# Side-chain recognition between a minibinder and an Rrf2 family protein

The target, an Rrf2 family protein from Paenibacillaceae: MKKAKHTCPSNSKAFGLALQALVFMSNSSNRYPSNNIADQLCSEATLIRRILAKLAQENILEVREGRDGGYRMKQPPESVTLADIYLSLQTEASLCEGMLDSTGDHSFGMQMHDMFNDITGEINHSVLEILRKYTIADMAKRMSPIMEN

The starting minibinder, 75 residues long: SPADARQARLDAFGDGLWQDFLALEAAGYGPAERRRRFTDIEQNFSNLIDYFYVKELSAERAEAQYDEAIRRFNQ

The two are predicted to dock like this:
């Protein structure tokens, strides 16, 4: 039954994939096509394309068409926080989304929804506070020096 | 509209890439040159599709051409 099974929204996985892609790209001024990034992450090309396109629309990445095209970080990795990416992808914690989705359209449910909205607001604020402590450059510095492609 | 004009121009570029692939199939290049030329076509398709996604344009035509080119090249 779907309720008994752990189901993360696709945007939570998208956040993790975005961070990995940015760390991969952070060590080079090269441009990378989405299929190369997808291969590096062992992930599906279509999903990676959607994530990278969103990051480009939010001015985290730049994209160029043509033979020498592909994606590249638009801003220095030391200036891009994990909170910036979280916000750019409109990420919602699975807990918060589930709480808000659980309420019904009746008086009791509407009152609970208002209360859950306040609580989830505090949770999201705390998540952002934590994520602001880390940059893409911070994550990249912890990577093994033998990681080459 | 400007978006429709951009869509059409980029579709025409993708159609050109498809024609380049068909020409490659008909040519008698040796394996190394054939691989090199296909790699260029493949890269341009991938970059075009990426650009379609960023600009929120339809990539369907280019994606179909890209997938078919890969399938036929690897036969």
């Amino acid at each position: 039954m779907k309720k008994a099974k752990h189901t993360c929204p696709s945007n939570s996985k998208a956040f993790g994939l975005a961070l990995q892609a940015l760390v991969f790209m952070s060590n080079s001024s090269n441009r990378y096509p989405s299929n190369n990034i997808a291969d590096q992450l062992c992930s599906e090309a279509t999903l990676i394309r959607r994530i990278l396109a969103k990051l480009a629309q939010e001015n985290i990445l730049e994209v160029r068409e043509g033979r020498d095209g592909g994606y590249r970080m638009k801003q220095p990795p030391e200036s891009v926080t994990l909170a910036d990416i979280y916000l750019s992808l409109q990420t919602e914690a699975s807990l918060c989304e589930g709480m808000l989705d659980s309420t019904g359209d009746h008086s009791f449910g509407m009152q609970m929804h208002d209360m859950f909205n306040d609580i989830t607001g505090e949770i999201n604020h705390s998540v952002l506070e934590i994520l602001r402590k880390y940059t893409i450059a911070d994550m990249a510095k912890r990577m093994s020096p033998i990681m080459e492609n | 509209s400007p978006a429709d004009a951009r869509q059409a121009r980029l579709d025409a570029f993708g159609d050109g890439l498809w024609q380049d692939f068909l020409a490659l199939e008909a040519a008698g290049y040796g394996p190394a040159e054939r691989r090199r030329r296909f790699t260029d076509i493949e890269q341009n398709f991938s970059n075009l599709i990426d650009y379609f996604y960023v600009k929120e344009l339809s990539a369907e035509r280019a994606e179909a051409q890209y997938d078919e080119a890969i399938r036929r090249f690897n036969q």

The target site combines helical residues (Ser34 to Asn36, Thr46, Arg49, Arg50, Ala53, Ala56 and Gln57), strand residues Val63 and Tyr71, and loop residues Pro33, Arg64 to Arg67, Gly69 and Gly70. All structures and outcomes here are computed predictions, unverified by measurement.

Each trial mutates the template, meaning the best binder so far. The starting binder cannot be placed reliably on the target, so its contacts are unknown.

## Trial 1. Asn47Trp/Tyr51Asn

Binder helix 2 gains an aromatic side chain at one position and loses one at another. The predicted effect on binding is detrimental. Placement stays uncertain, and neither mutation can be blamed alone.

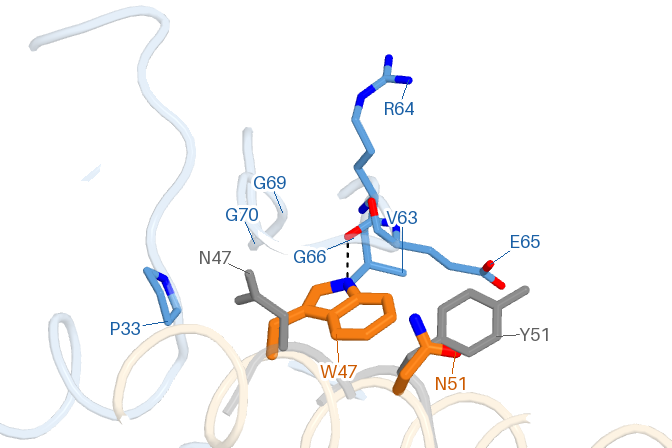
Asn47Trp/Tyr51Asn near target Pro33 and Glu65, with old side chains gray, new ones orange and target residues blue. Throughout, dashed lines are the polar contacts of just the one model drawn; the text counts only contacts that most of the models share.

## Trial 2. Asn44Asp

An amide on helix 2 becomes a similarly sized acid. Predicted recognition of the target is poorer than in the template. There are no dependable contacts to explain why.

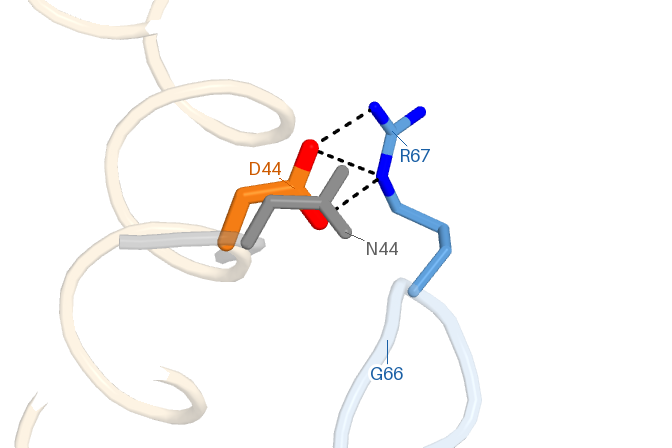
Asn44Asp beside target Gly66 and Arg67.

## Trial 3. Asp40Ile/Gln43Gly

Two polar residues on helix 2 give way to isoleucine and glycine. Set against the template, the variant shows inferior modelled binding. Glycine may loosen the helix, but the mutations are not separated and the pose remains unresolved.

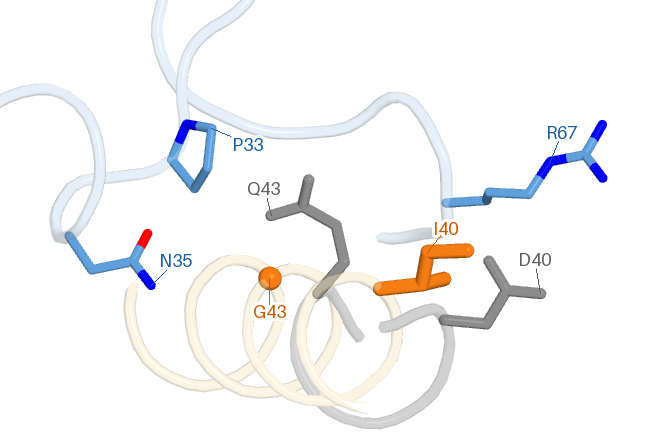
Asp40Ile/Gln43Gly near target Pro33, Asn35 and Arg67.

## Trial 4. Tyr51Arg

A long, cationic side chain replaces the aromatic ring. With it, the binder is expected to hold the target more loosely. No reliable geometry emerges to suggest a cause.

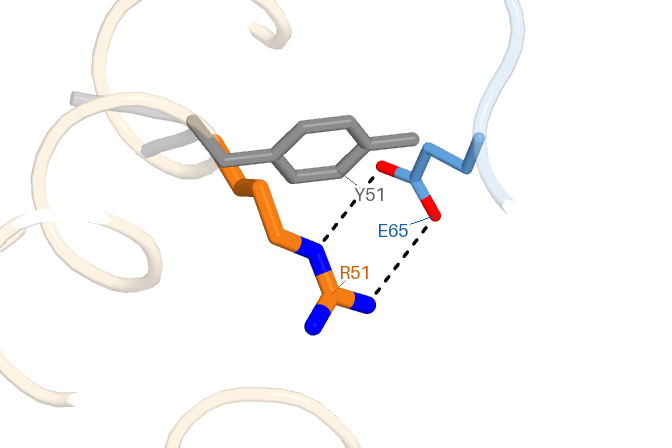
Tyr51Arg near target Glu65, with the old binder laid onto the new pose.

## Trial 5. Arg9Ala/Asp50Arg

Helix 1 loses a positive charge, while a negative charge on helix 2 is reversed. Incorporating both mutations is predicted to reduce affinity. The complex is still undefined, and either could be responsible.

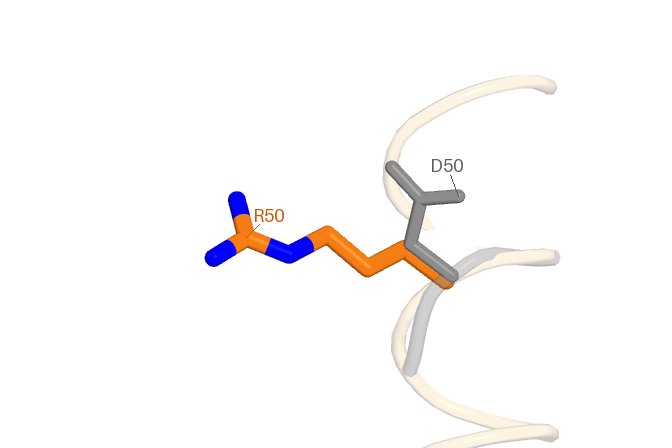
Asp50Arg, with the old binder laid onto the new pose and no target residue close enough to draw.

## Trial 6. Asn47Met

A flexible, nonpolar side chain replaces the amide. Predicted binding is roughly preserved. Placement remains uncertain, and the starting design stays the template.

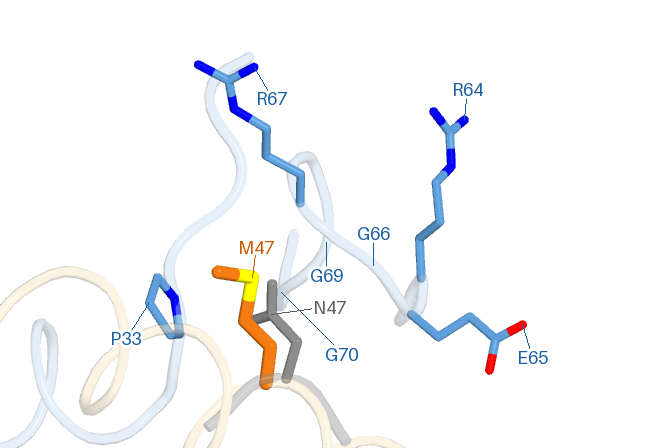
Asn47Met near target Pro33, Gly66 and Gly69.

## Trial 7. Tyr51Val

The large ring gives way to a small, branched hydrocarbon. The computed effect on binding is favorable, and the variant becomes the template. The binder now takes a defined position, with its Val51 against target Val63 and Glu65. A compact nonpolar group probably fits where tyrosine and arginine are too large.

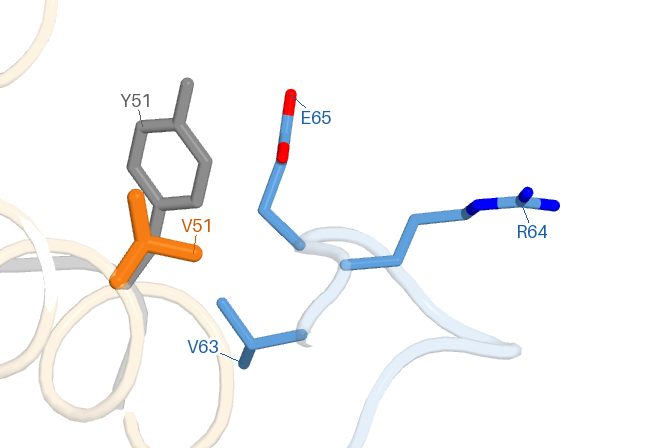
Tyr51Val beside target Val63, Arg64 and Glu65.

## Trial 8. Asp50Asn

Binder Asp50 hydrogen-bonds to the backbone and side chain of target Ser34, forms a salt bridge with Arg49 and rests against Tyr71. With asparagine, predicted recognition is far poorer than in the template. The defined pose is lost. Since size hardly changes, the carboxylate's charge and hydrogen-bond acceptors probably anchor the helix.

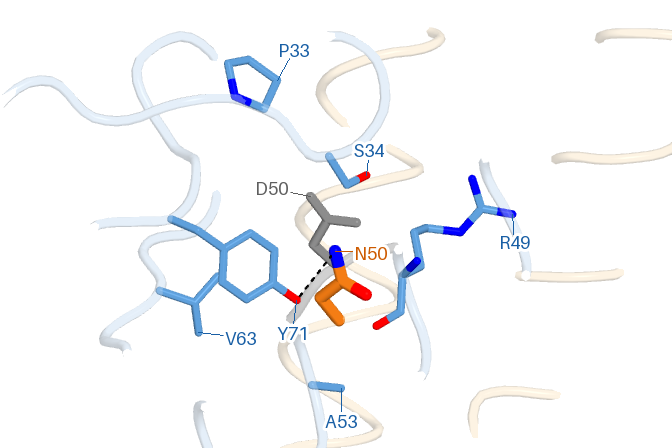
Asp50Asn among target Ser34, Arg49 and Tyr71.

## Trial 9. Gln43Asn

Binder Gln43, which only grazes target Arg67, is shortened by a methylene group. Modelled binding proves superior to the template's, and the mutation is carried forward.

Asn43 lies against target Pro33. Binder Ser46 gains hydrogen bonds to target Ser34 and the Asn35 backbone, along with packing against Asn35, while binder Glu56 loses its packing against target Gln57. The shorter amide may let this part of the helix settle closer.

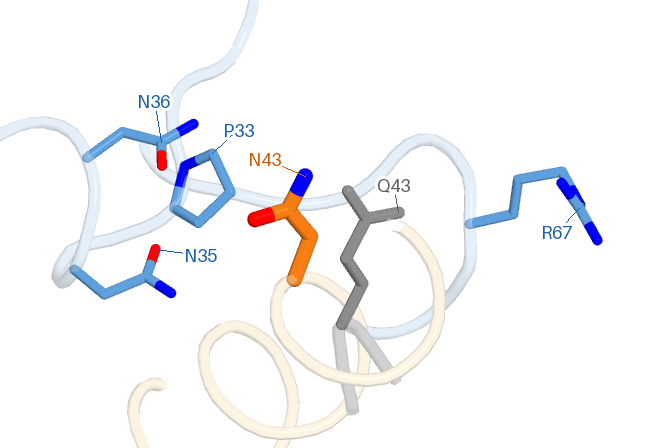
Gln43Asn near target Pro33, Asn35 and Arg67.

## Trial 10. Asn43Glu

Binder Asn43, resting on target Pro33, becomes a longer, acidic residue. The binder is then predicted to bind more loosely. Glu43 only brushes Pro33, and binder Ser46 loses its recent gains, although binder Glu56 again meets target Gln57. The resemblance to glutamine suggests that length matters here.

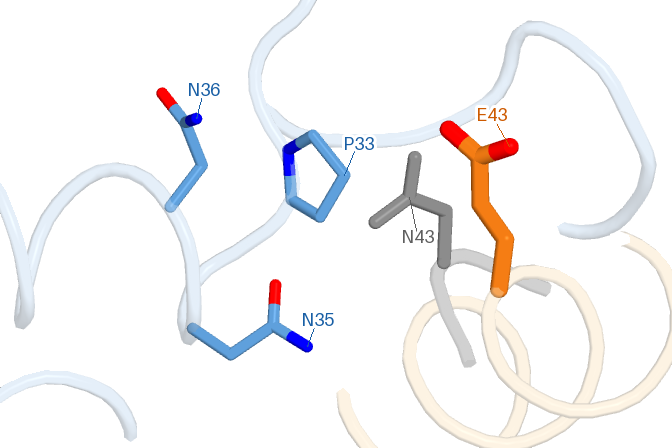
Asn43Glu near target Pro33, Asn35 and Asn36.

## Trial 11. Tyr53Glu

Binder Tyr53 lies against target Arg49 and Arg50. Incorporating glutamate is predicted to reduce affinity sharply. Glu53 touches target Arg49 and Ala53, and binder Ser46 loses its packing and backbone hydrogen bond with target Asn35. Despite the nearby arginines, this patch seems to prefer nonpolar surface to a countercharge.

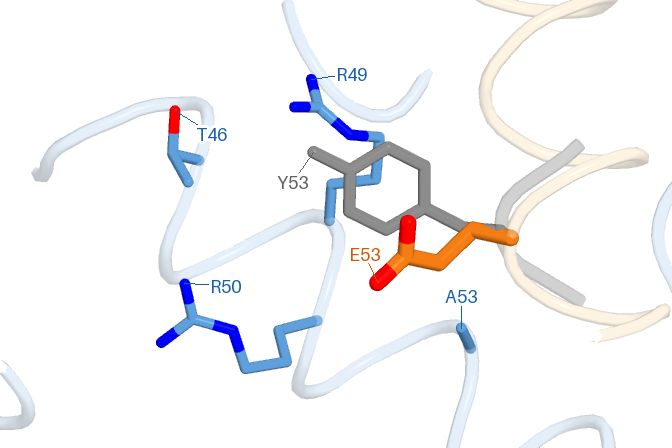
Tyr53Glu beside target Arg49, Arg50 and Ala53.

## Trial 12. Leu48Lys/Asp50Gln

Binder Leu48 scarcely reaches target Glu65, whereas Asp50 engages target Ser34, Arg49 and Tyr71. In the double mutant, computed binding is greatly diminished. No reliable pose survives. Losing the carboxylate could suffice, as in trial 8, but the lysine's share is unknown.

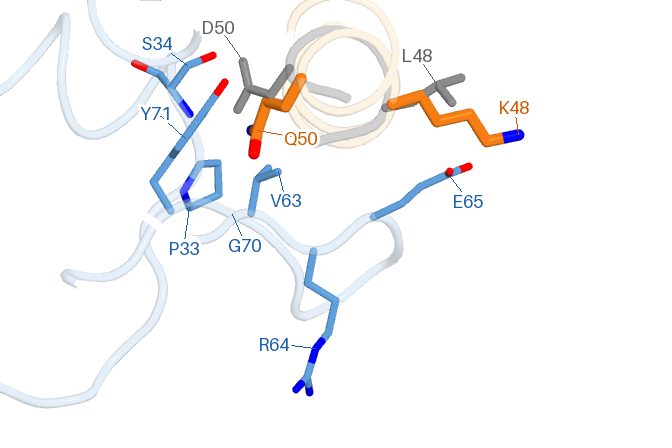
Leu48Lys/Asp50Gln near target Ser34, Glu65 and Tyr71.

## Trial 13. Val51Arg

Binder Val51 nestles against target Val63, Arg64 and Glu65. The predicted effect of arginine is strongly detrimental. The binder can no longer be placed with confidence, probably because crowding outweighs any attraction to target Glu65.

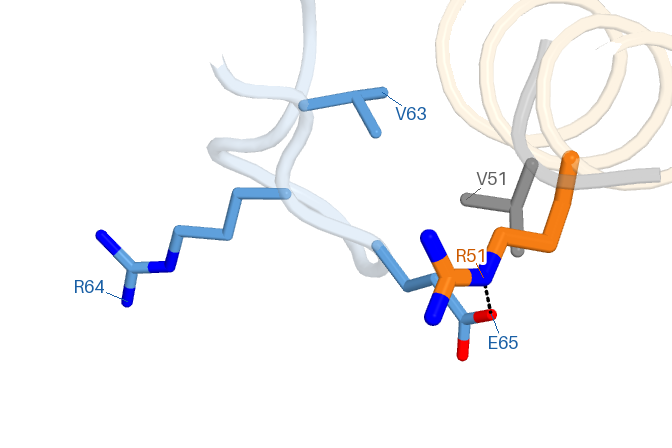
Val51Arg beside target Val63, Arg64 and Glu65.

## Trial 14. Asn43Ala

The binder side chain touching target Pro33 is trimmed to a methyl group. Modelled recognition is poorer than in the template. Ala43 keeps no persistent contact, suggesting that alanine is too short where glutamine and glutamate are too long.

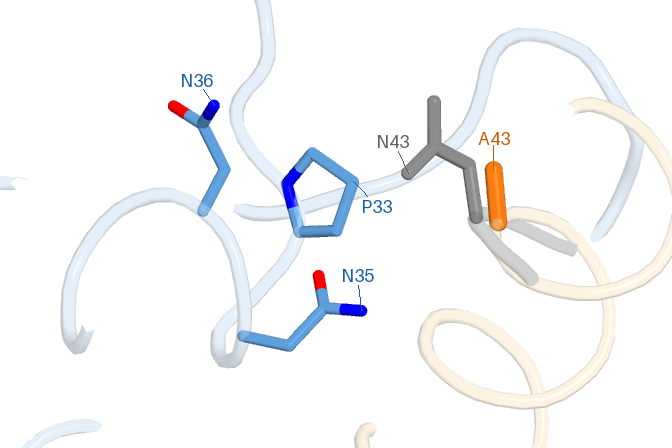
Asn43Ala near target Pro33, Asn35 and Asn36.

## Trial 15. Val54Trp

Binder Val54 sits among target Ala53, Ala56, Val63 and Tyr71, and its backbone hydrogen-bonds to Gln57. Set against the template, the tryptophan variant has far inferior predicted binding. Its placement becomes uncertain, likely because the indole overfills this hydrophobic hollow.

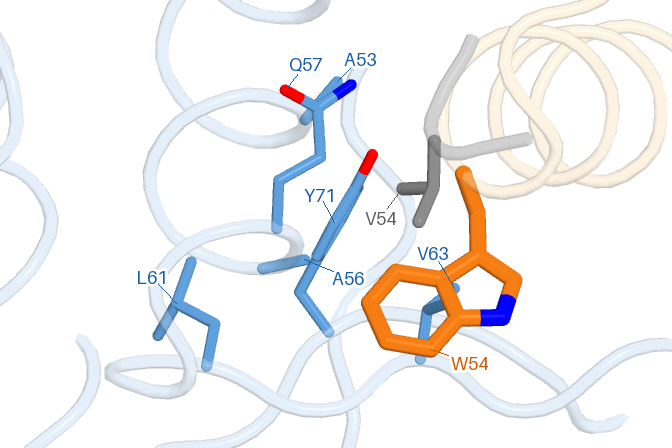
Val54Trp among target Ala53, Ala56, Val63 and Tyr71.

## Trial 16. Phe13Leu

Phe13, on binder helix 1, makes glancing contact with target Gly66. With leucine, the binder is expected to bind much as before, and the template stands. Leu13 meets target Glu65, while binder Ser46 loses a hydrogen bond to target Asn35. The aromatic ring appears dispensable.

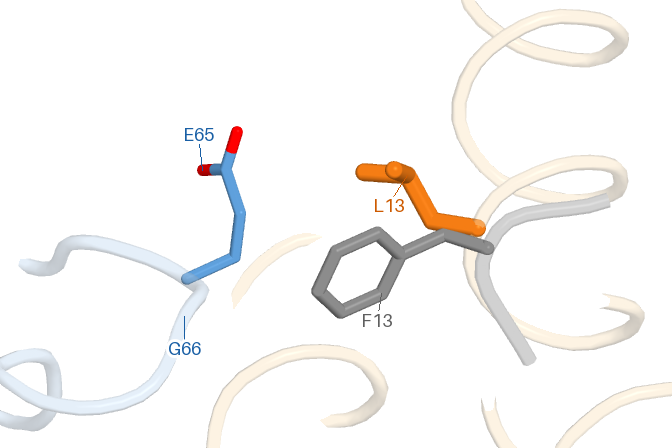
Phe13Leu beside target Glu65 and Gly66.

## Trial 17. Asn44Gln/Asn47Ala

Binder Asn44 hydrogen-bonds to the backbone of target Arg67. Binder Asn47 touches target Pro33, Glu65 and Gly69, and hydrogen-bonds to the backbones of Gly66 and Gly70. Incorporating the pair is predicted to boost affinity greatly, and both mutations enter the template.

Gln44 lies along target Gly66 and Arg67, and Ala47 against target Pro33 and Gly69. Target Asn35 gains a hydrogen bond from binder Asn43 and loses one from binder Tyr66. A closer fit to the loop may outweigh the lost backbone hydrogen bonds, though neither mutation can be credited alone.

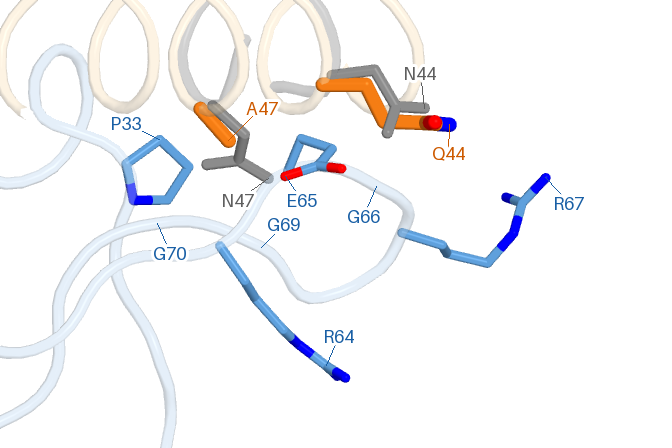
Asn44Gln/Asn47Ala near target Pro33, Gly66, Arg67 and Gly69.

## Trial 18. Ala47Lys

The binder's methyl group against target Pro33 and Gly69 becomes a long, charged chain. Predicted binding is severely diminished. Lys47 keeps both contacts and adds a hydrogen bond to the backbone of target Arg67, so contacts alone do not explain the loss. Confining a charge against the loop may be costly.

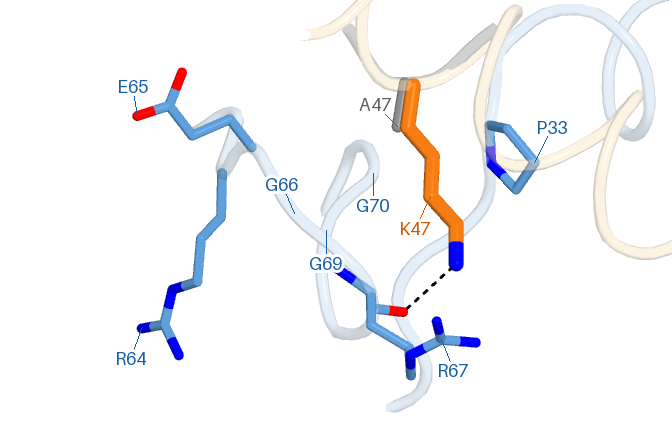
Ala47Lys near target Pro33, Arg67 and Gly69.

## Trial 19. Tyr53Met

Methionine replaces the binder ring that lies against target Arg49 and Arg50. The computed effect on binding is about neutral, so the template keeps tyrosine. Met53 touches target Arg49 and Ala53, and binder Asn43 loses its packing against target Pro33. Glutamate at position 53 reached the same partners yet fared far worse, which suggests that nonpolar character is what counts.

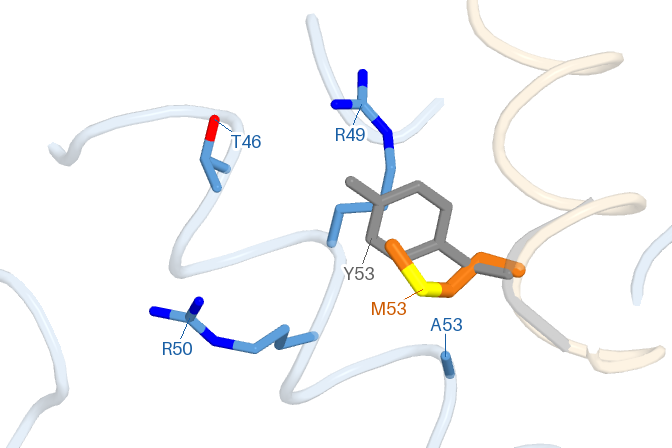
Tyr53Met beside target Arg49, Arg50 and Ala53.

## The final design and what the target wants

The best design is the trial 17 variant, carrying Gln43Asn/Asn44Gln/Asn47Ala/Tyr51Val. Its interface is confidently modelled, and its predicted binding is far better than that of the starting design.

Its sequence: SPADARQARLDAFGDGLWQDFLALEAAGYGPAERRRRFTDIENQFSALIDVFYVKELSAERAEAQYDEAIRRFNQ

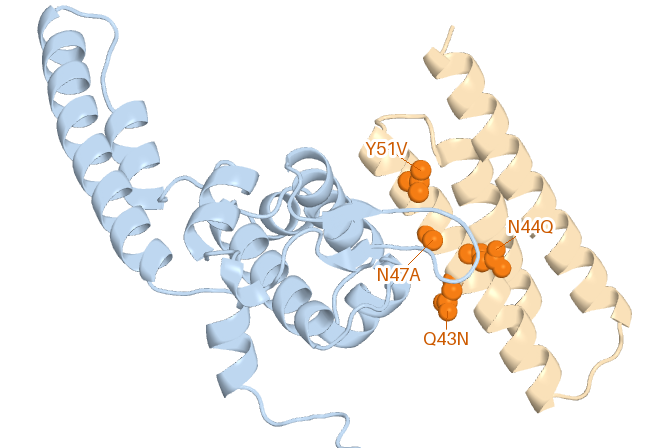
The final complex, with the target pale blue, the binder pale orange and side chains that differ from the start as orange spheres.

The predictions favor an interface carried by binder helix 2. Its polar center is Asp50, whose carboxylate joins target Ser34 and Arg49, supported by binder Ser46 hydrogen-bonding to target Ser34, Asn35 and Arg49. Compact nonpolar residues suit binder positions 51 and 54, both beside target Val63, while position 53 accepts tyrosine or methionine against target Arg49.

Toward the target's loops, the predictions favor asparagine at binder position 43, with glutamine at 44 and alanine at 47 as a pair. Binder Arg9 and Asp40 form salt bridges with target Glu65 and Arg67 respectively, though neither is tested alone.

The binder changes to avoid, by these predictions, are removing the carboxylate at 50, placing bulky residues at 51 or 54, lengthening or trimming Asn43, and introducing lysine at 47 or an acid at 44 or 53. An opposite charge nearby on the target does not by itself justify a charged side chain, which must also fit the surface it meets.